# Editing a minibinder against bacterial single-stranded DNA-binding protein

A glutamate stands out on this site of bacterial single-stranded DNA-binding protein, placing a negative charge beside the valines and leucines of the target's strands.

Target sequence: MNFNKVVLVGRVATDPEMRSTPAGQSVCTFRLATNRIWTEKDSGQKKEKTEYHNIVLWRRLAEIASQFLTKGSLVLIEGRLETKSWQDSSGNRRFRTEVVGQIMQLGPRAAGKTPPSPKEKEAPQEDIPIIEEKSEIEEKPEEEINIKDIPF

Starting binder, 63 residues: HFSTRELRMIHRALMRALRRAIRETEARVAEGSEDARDILRMLRHYKAMQQRKFRREMRRRAQ

Predicted structure:
Amino acid sequence: MNFNKVVLVGRVATDPEMRSTPAGQSVCTFRLATNRIWTEKDSGQKKEKTEYHNIVLWRRLAEIASQFLTKGSLVLIEGRLETKSWQDSSGNRRFRTEVVGQIMQLGPRAAGKTPPSPKEKEAPQEDIPIIEEKSEIEEKPEEEINIKDIPF
Amino acid sequence: HFSTRELRMIHRALMRALRRAIRETEARVAEGSEDARDILRMLRHYKAMQQRKFRREMRRRAQ
């Protein structure tokens, strides 16, 4: 068996799109932006490049993503690479590489979806536990530390 | 399925990569980046989860 894993931490670049398959399974897709920053040896200049990744989430991950993610949201995705291919109407072979998510970790804020609450309660509710798509690694919420109980 | 030896090699490589990413992100926090603080928290949490999963699997294989 081979090893195929990708781990990305970045910002949602397009609003998540939720769909259902004919079999009733939820699927959610969006693009994730990651930045690479380096210094060029020849010039000494700092360079920056943004890469966009096609993210595909299924079932529970899809439902959580559609509910909590918007453009600008910080998210961690662990998944696998899958490349689709097909022929277009002109006979040309087309390819699309996607990251199929297996684990997702939301950033501390569901950025921009809702204005901050009025100040009468300041409960830090932005942290969402890691959600796995696979059958159980029996990850229990108690082992992930209750978000309300996290000391700063 | 990976053998126990292969799984150890993969785990070591993953931990090395995560430690590097964390170290680089800590430097950006020191430079005052607010985004880097959030990323650092997420990386540390992910690393801790991967360590727990590895220890659990090693215990399972020891039986």

That glutamate is target Glu78, and the binder's second helix lies across the strands that carry it. The binder's opening loop and first helix meet the target's N-terminus. Every structure and outcome here comes from computation, and none from measurement. Each variant is made from the running best, initially the starting design, and compared with it.

## 1. Q50E

Q: Binder Gln50, on the second helix, only grazes target Glu78 and Ile103. What does Q50E do?

A: It is disfavored by the calculation and is dropped. The variant cannot be placed reliably on the target. A likely reason is repulsion between the new carboxylate and target Glu78.

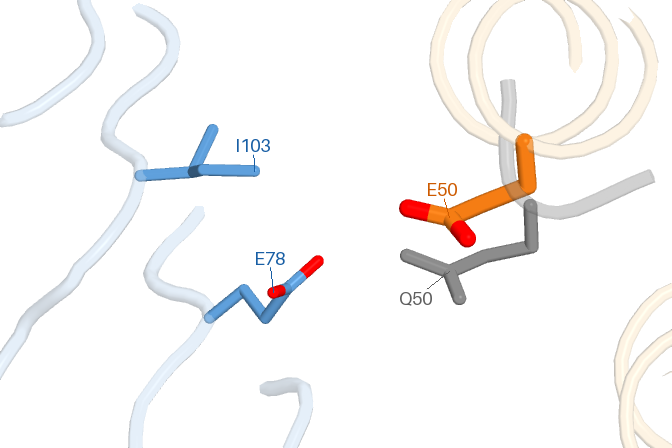
Q50E near target Glu78 and Ile103, with the old side chain gray, the new one orange and target residues blue. Each close-up shows one of several predicted models, with close polar atoms joined by dashes; the text goes by what most predictions agree on, which may be fewer bonds.

## 2. D38A

Q: Binder Asp38, on the second helix, rests against target Pro108. How does D38A fare?

A: The calculation is indifferent, so Asp38 stays. Alanine still touches the proline, suggesting that this contact does not need a carboxylate.

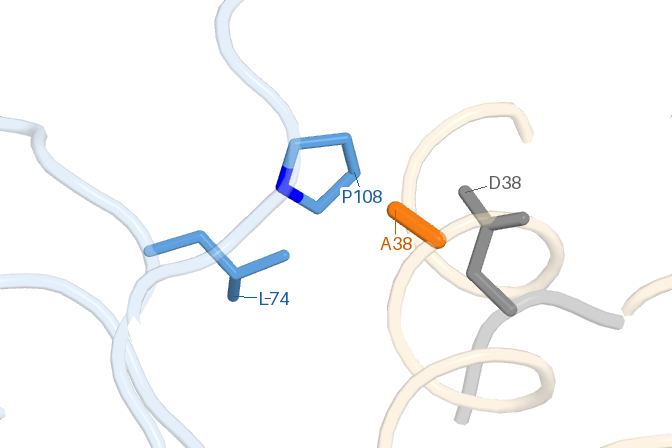
D38A beside target Leu74 and Pro108.

## 3. D35E/Q50H

Q: On the second helix, binder Asp35 forms a salt bridge with target Arg11, while binder Gln50 brushes target Glu78 and Ile103. What follows from D35E/Q50H?

A: The pair is computed to be neutral, and neither edit is kept. Glu35 preserves the salt bridge, and His50 hydrogen-bonds to target Glu78. The added bond may be worth little, or the edits may offset each other.

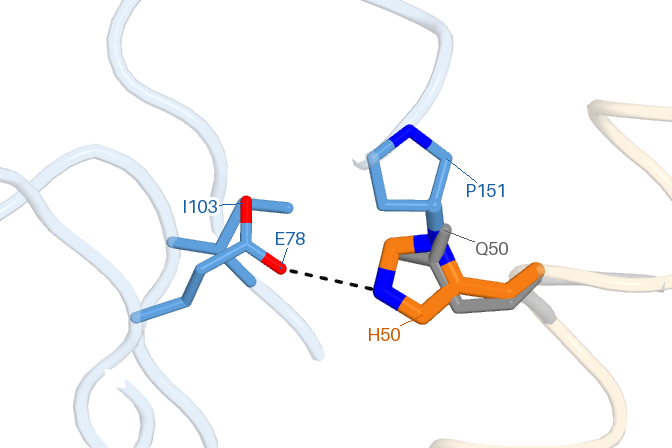
Q50H near target Glu78, Ile103 and Pro151, with the old binder laid onto the new pose.

## 4. H45N

Q: Binder His45, midway along the second helix, lies against target Gln105 and Ile130. What is the effect of H45N?

A: The edit is favored by the calculation and enters the running best. Asn45 gives up target Ile130 but stays against Gln105, hydrogen-bonding to it and to the backbone of target Ile128. Its compact amide can both donate and accept hydrogen bonds, and probably fits these partners better than the ring does.

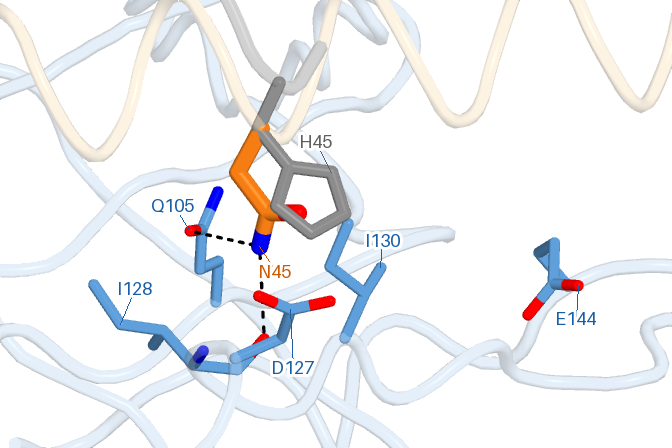
H45N among target Gln105, Asp127, Ile128 and Ile130.

## 5. K53L

Q: Farther along the second helix, binder Lys53 makes a salt bridge with target Glu132. How does K53L compare?

A: This edit is expected to hurt, and lysine stays. No dependable pose emerges. Leucine removes a positive charge near an acidic part of the target, which may explain the setback.

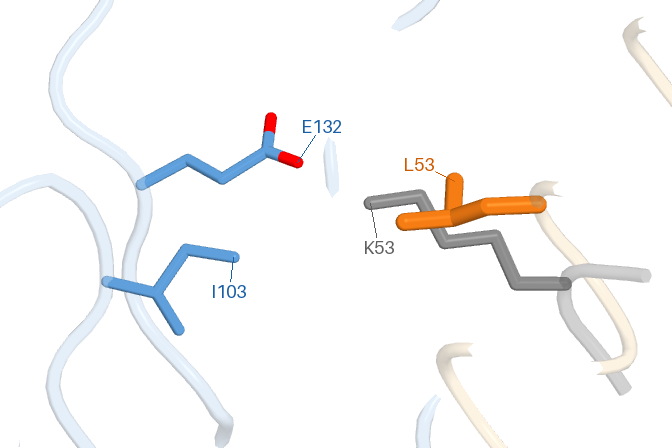
K53L near target Ile103 and Glu132.

## 6. D35T

Q: Binder Asp35 pairs its charge with target Arg11. What happens with D35T?

A: It is computed to be favorable and is carried forward. Thr35 hydrogen-bonds to target Arg11, and the binder shifts position. Trading away a salt bridge is no obvious gain, so the benefit may come from how the whole helix settles.

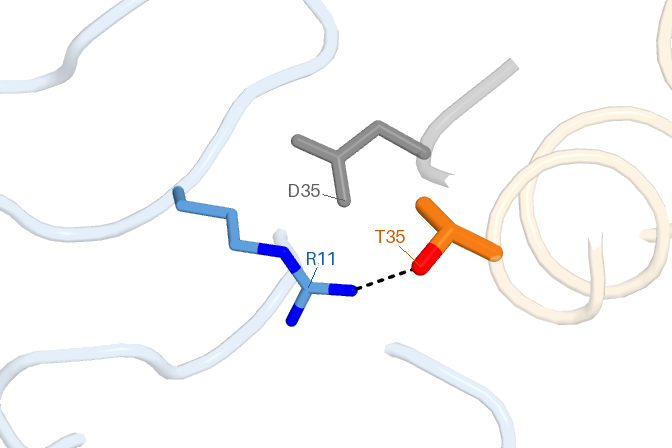
D35T beside target Arg11.

## 7. D38F/I39V

Q: Binder Asp38 touches target Pro108, and its neighbor Ile39 sits on target Val9 and Leu74. What does D38F/I39V do?

A: The variant is strongly disfavored by the calculation and is discarded. Both new residues keep those partners, although the pose moves. The bulky ring may displace the helix, or valine may fill its space less well; this variant cannot separate the two.

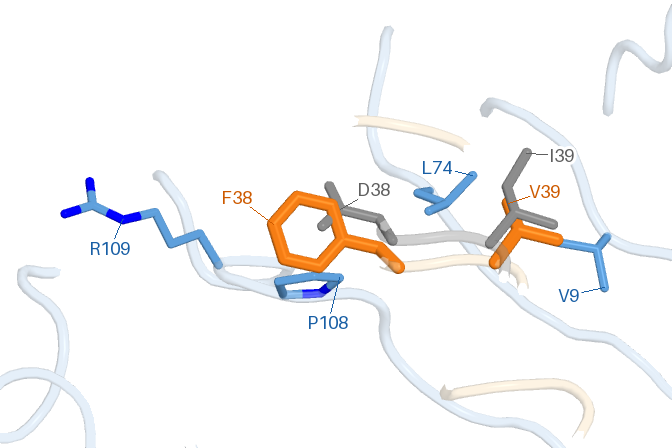
D38F/I39V with target Val9, Leu74, Pro108 and Arg109.

## 8. D38S/M42Y

Q: Binder Asp38 meets target Pro108. One turn along, binder Met42 nestles among target Val9, Leu74, Val75, Leu76, Gln105, Gly107 and Pro108, with a backbone hydrogen bond to Gln105. How does D38S/M42Y fare?

A: It is computed to be highly unfavorable, and neither edit survives. The model finds no trustworthy placement. A rigid tyrosine may not fit where flexible methionine does. The earlier tolerance of alanine at binder position 38 points toward M42Y, but serine is not tested alone.

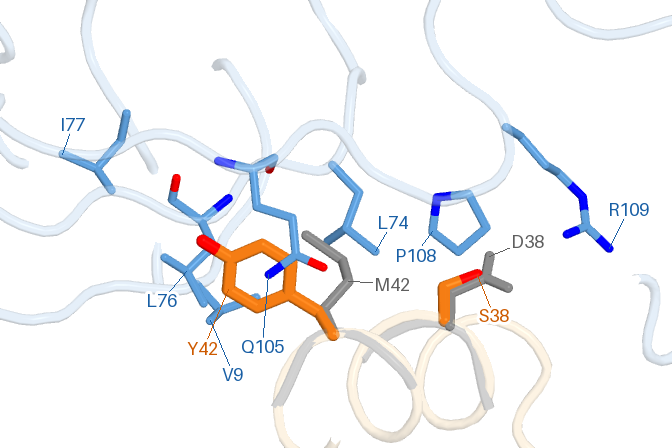
D38S/M42Y laid onto the earlier design's pose, near target Val9, Leu74, Leu76, Gln105 and Pro108.

## 9. I22M

Q: Binder Ile22, on the first helix, has no consistent contact with the target. What comes of I22M?

A: The calculation disfavors it, so isoleucine remains. Met22 also lacks a lasting partner on the target, yet the pose changes. The contacts do not explain the result, though altered packing between the binder's helices is one possibility.

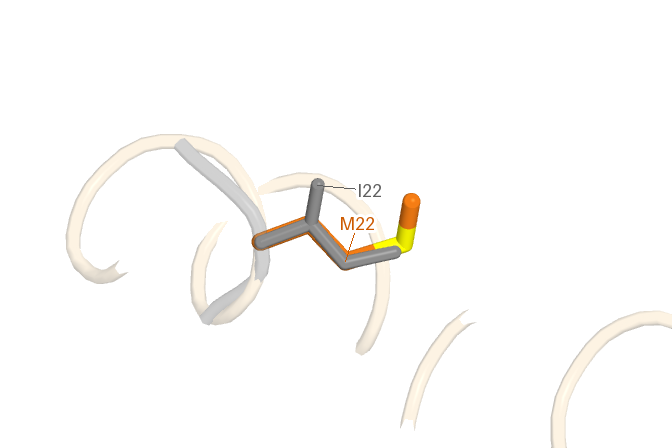
I22M, with no target residue close enough to draw.

## 10. K53I

Q: In the present running best, binder Lys53 holds no stable contact with the target. What is the effect of K53I?

A: It is expected to hurt considerably and is not kept. The binder's placement becomes uncertain. With no steady salt bridge to lose, the cause may be broader: as with leucine, a hydrophobic side chain replaces a charge that could attract the target's acidic residues from a distance. Isoleucine's branching near the backbone may also suit the helix less well.

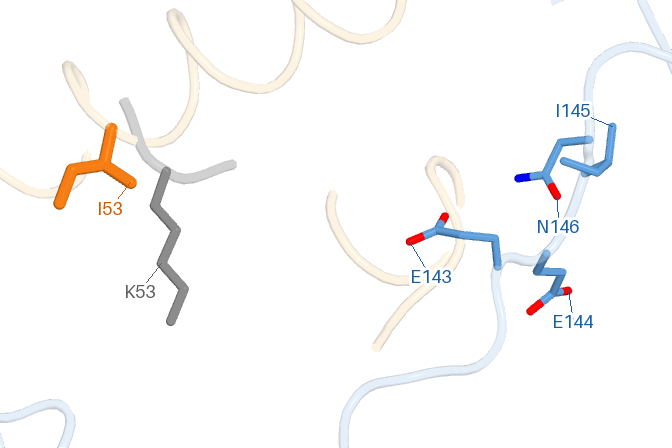
K53I with target Glu143, Glu144, Ile145 and Asn146.

## 11. F2W

Q: Binder Phe2, in the opening loop, leans on target Met1, Asn2 and Phe3. How does F2W compare?

A: Tryptophan is favored by the calculation and joins the running best. It touches target Met1 and Phe3 and hydrogen-bonds to the backbone of target Asn2, while binder Ile10 gains contact with target Met1. The target's N-terminus may simply fit more comfortably in this arrangement.

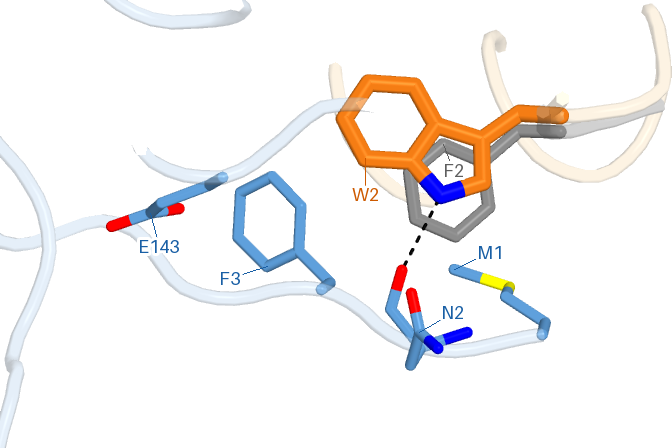
F2W with target Met1, Asn2, Phe3 and Glu143.

## 12. W2L

Q: Binder Trp2 now contacts target Met1 and Phe3 and bonds to the backbone of target Asn2. What does W2L do?

A: The edit is expected to help, and leucine replaces tryptophan in the running best. Leu2 retains only target Met1 in this model, so the contacts do not account for the gain. Apparently neither an aromatic ring nor the hydrogen bond is required here.

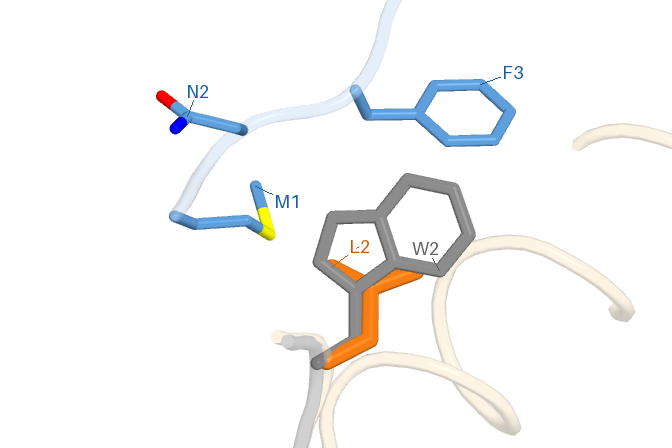
W2L beside target Met1, Asn2 and Phe3.

## 13. M42Q

Q: Binder Met42 lies among target Leu74, Val75, Leu76, Gln105, Gly107 and Pro108, keeping its backbone hydrogen bond to Gln105. What happens with M42Q?

A: The calculation strongly disfavors it, and methionine stays. No convincing pose is found. Glutamine is similar in length but ends in a polar amide, which is probably costly to bury here. Together with the tyrosine variant, this suggests a need for both nonpolar character and an adaptable shape.

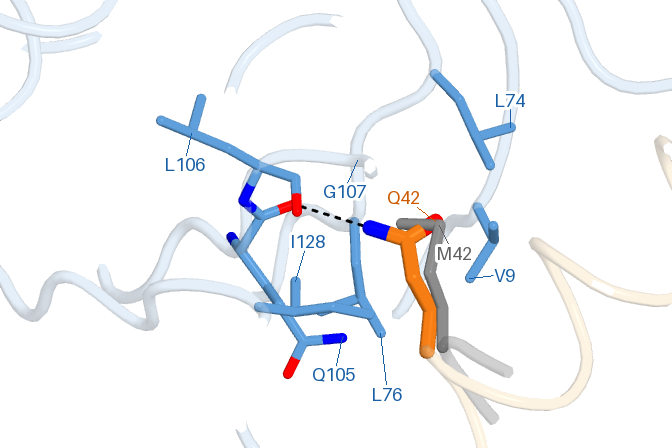
M42Q among target Val9, Leu74, Leu76, Gln105 and Gly107.

## 14. K53R

Q: In the running best, binder Lys53 again forms a salt bridge with target Glu132. How does K53R fare?

A: It is expected to make little difference, so lysine is retained. Arg53 loses the bridge and only skims target Glu78 and Ile103. Set beside leucine and isoleucine, it suggests that positive charge, or at least polarity, matters more than one particular pairing.

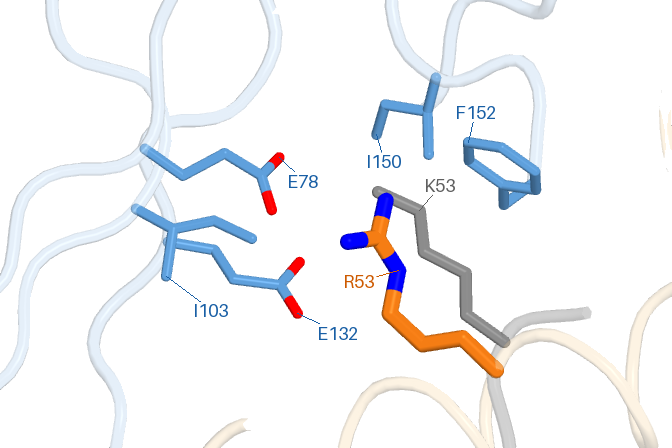
K53R near target Glu78, Ile103 and Glu132.

## 15. R41M/Q50K

Q: On the second helix, binder Arg41 rests on target Pro108, and binder Gln50 now hydrogen-bonds to target Glu78. What follows from R41M/Q50K?

A: The pair is computed to be favorable, and both edits are carried forward. Met41 touches target Ile128 as well as Pro108, and Lys50 forms a salt bridge with target Glu78. Opposite charges suit each other, consistent with the result for Q50E, but the added nonpolar contact could also contribute. Neither edit can be credited alone.

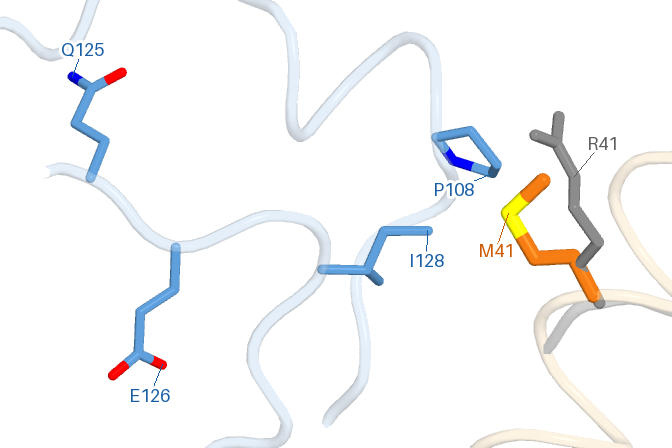
R41M with target Pro108, Gln125, Glu126 and Ile128.

## 16. I39L

Q: Binder Ile39 spans target Val9 and Leu74. What is the effect of I39L?

A: It is heavily disfavored by the calculation and is dropped. Leu39 keeps target Val9 but loses Leu74. The two side chains are the same size, so the position of the branch probably decides whether both partners can be reached.

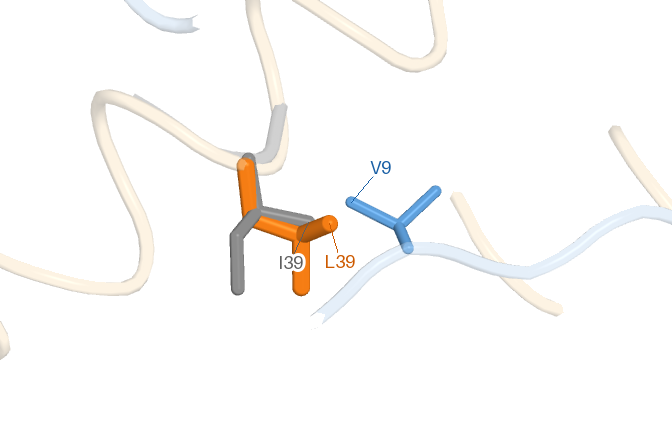
I39L beside target Val9, with the old binder laid onto the new pose.

## 17. I39V

Q: With binder Ile39 still on target Val9 and Leu74, how does I39V compare?

A: The computed result is about even, and isoleucine stays. Valine, which also branches at the beta carbon, holds both contacts, supporting shape over size. This casts suspicion on D38F in variant 7, although the surrounding design has since changed.

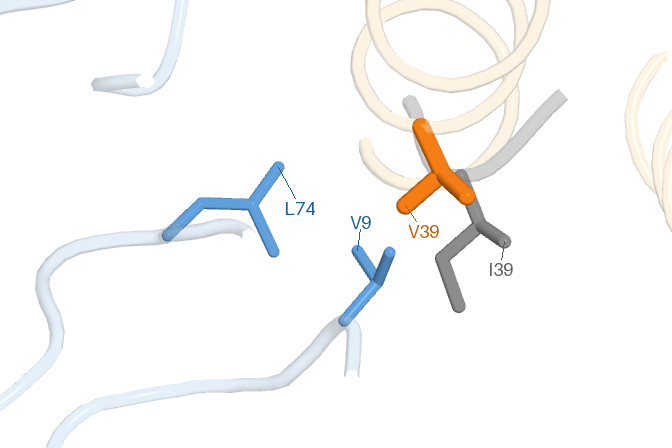
I39V beside target Val9 and Leu74.

## 18. I10V/Y46S

Q: Binder Ile10, on the first helix, touches target Phe3. Binder Tyr46, on the second, covers target Val7, Leu76 and Glu78 and hydrogen-bonds to that glutamate. What does I10V/Y46S do?

A: The variant is expected to hurt greatly and is set aside. Val10 contacts target Met1 and Phe3, whereas Ser46 scarcely reaches target Leu76, Glu78 and Gln105. Binder Met41 and Met42 both leave target Pro108, gaining target Glu126 and Ile128 respectively. Losing the tyrosine's ring and hydrogen bond is the likelier cause, though the edits are not tested separately.

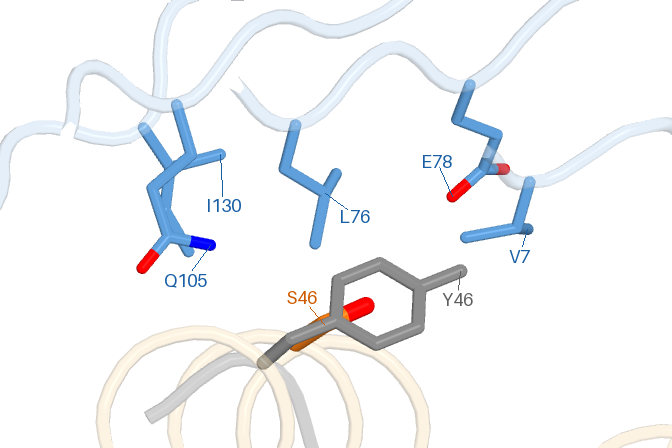
Y46S among target Val7, Leu76, Glu78, Gln105 and Ile130.

## The resulting design

Variant 15 is the overall best and is strongly favored by the calculation over the start. Relative to that design, it carries F2L/D35T/R41M/H45N/Q50K.

Final sequence: HLSTRELRMIHRALMRALRRAIRETEARVAEGSETARDILMMLRNYKAMKQRKFRREMRRRAQ

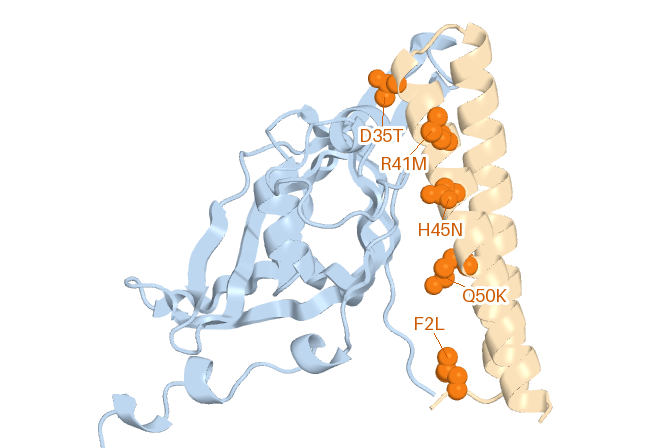
The final complex, with the target pale blue, the binder pale orange and side chains that differ from the start as orange spheres.

The predictions favor a helix with a nonpolar center laid across the target's strands. That means a beta-branched residue at binder position 39 for target Val9 and Leu74, methionine at 42 for the surface around target Leu76, and probably tyrosine at 46 to reach target Val7 and Glu78. In the opening loop, leucine is the preferred residue of those tried at position 2, against the target's N-terminus.

Around the center, they favor well-matched polar groups: binder Thr35 for target Arg11, binder Asn45 for target Gln105 and the Ile128 backbone, and lysine or arginine at binder position 53. Binder Met41 and Lys50 are favored as a pair, the first against target Pro108 and Ile128 and the second against target Glu78.

On the binder, the predictions argue against glutamate at 50, hydrophobic residues at 53, leucine at 39, glutamine at 42 and methionine at 22. Phenylalanine at 38, tyrosine at 42 and serine at 46 also look best avoided, though that evidence comes from paired edits.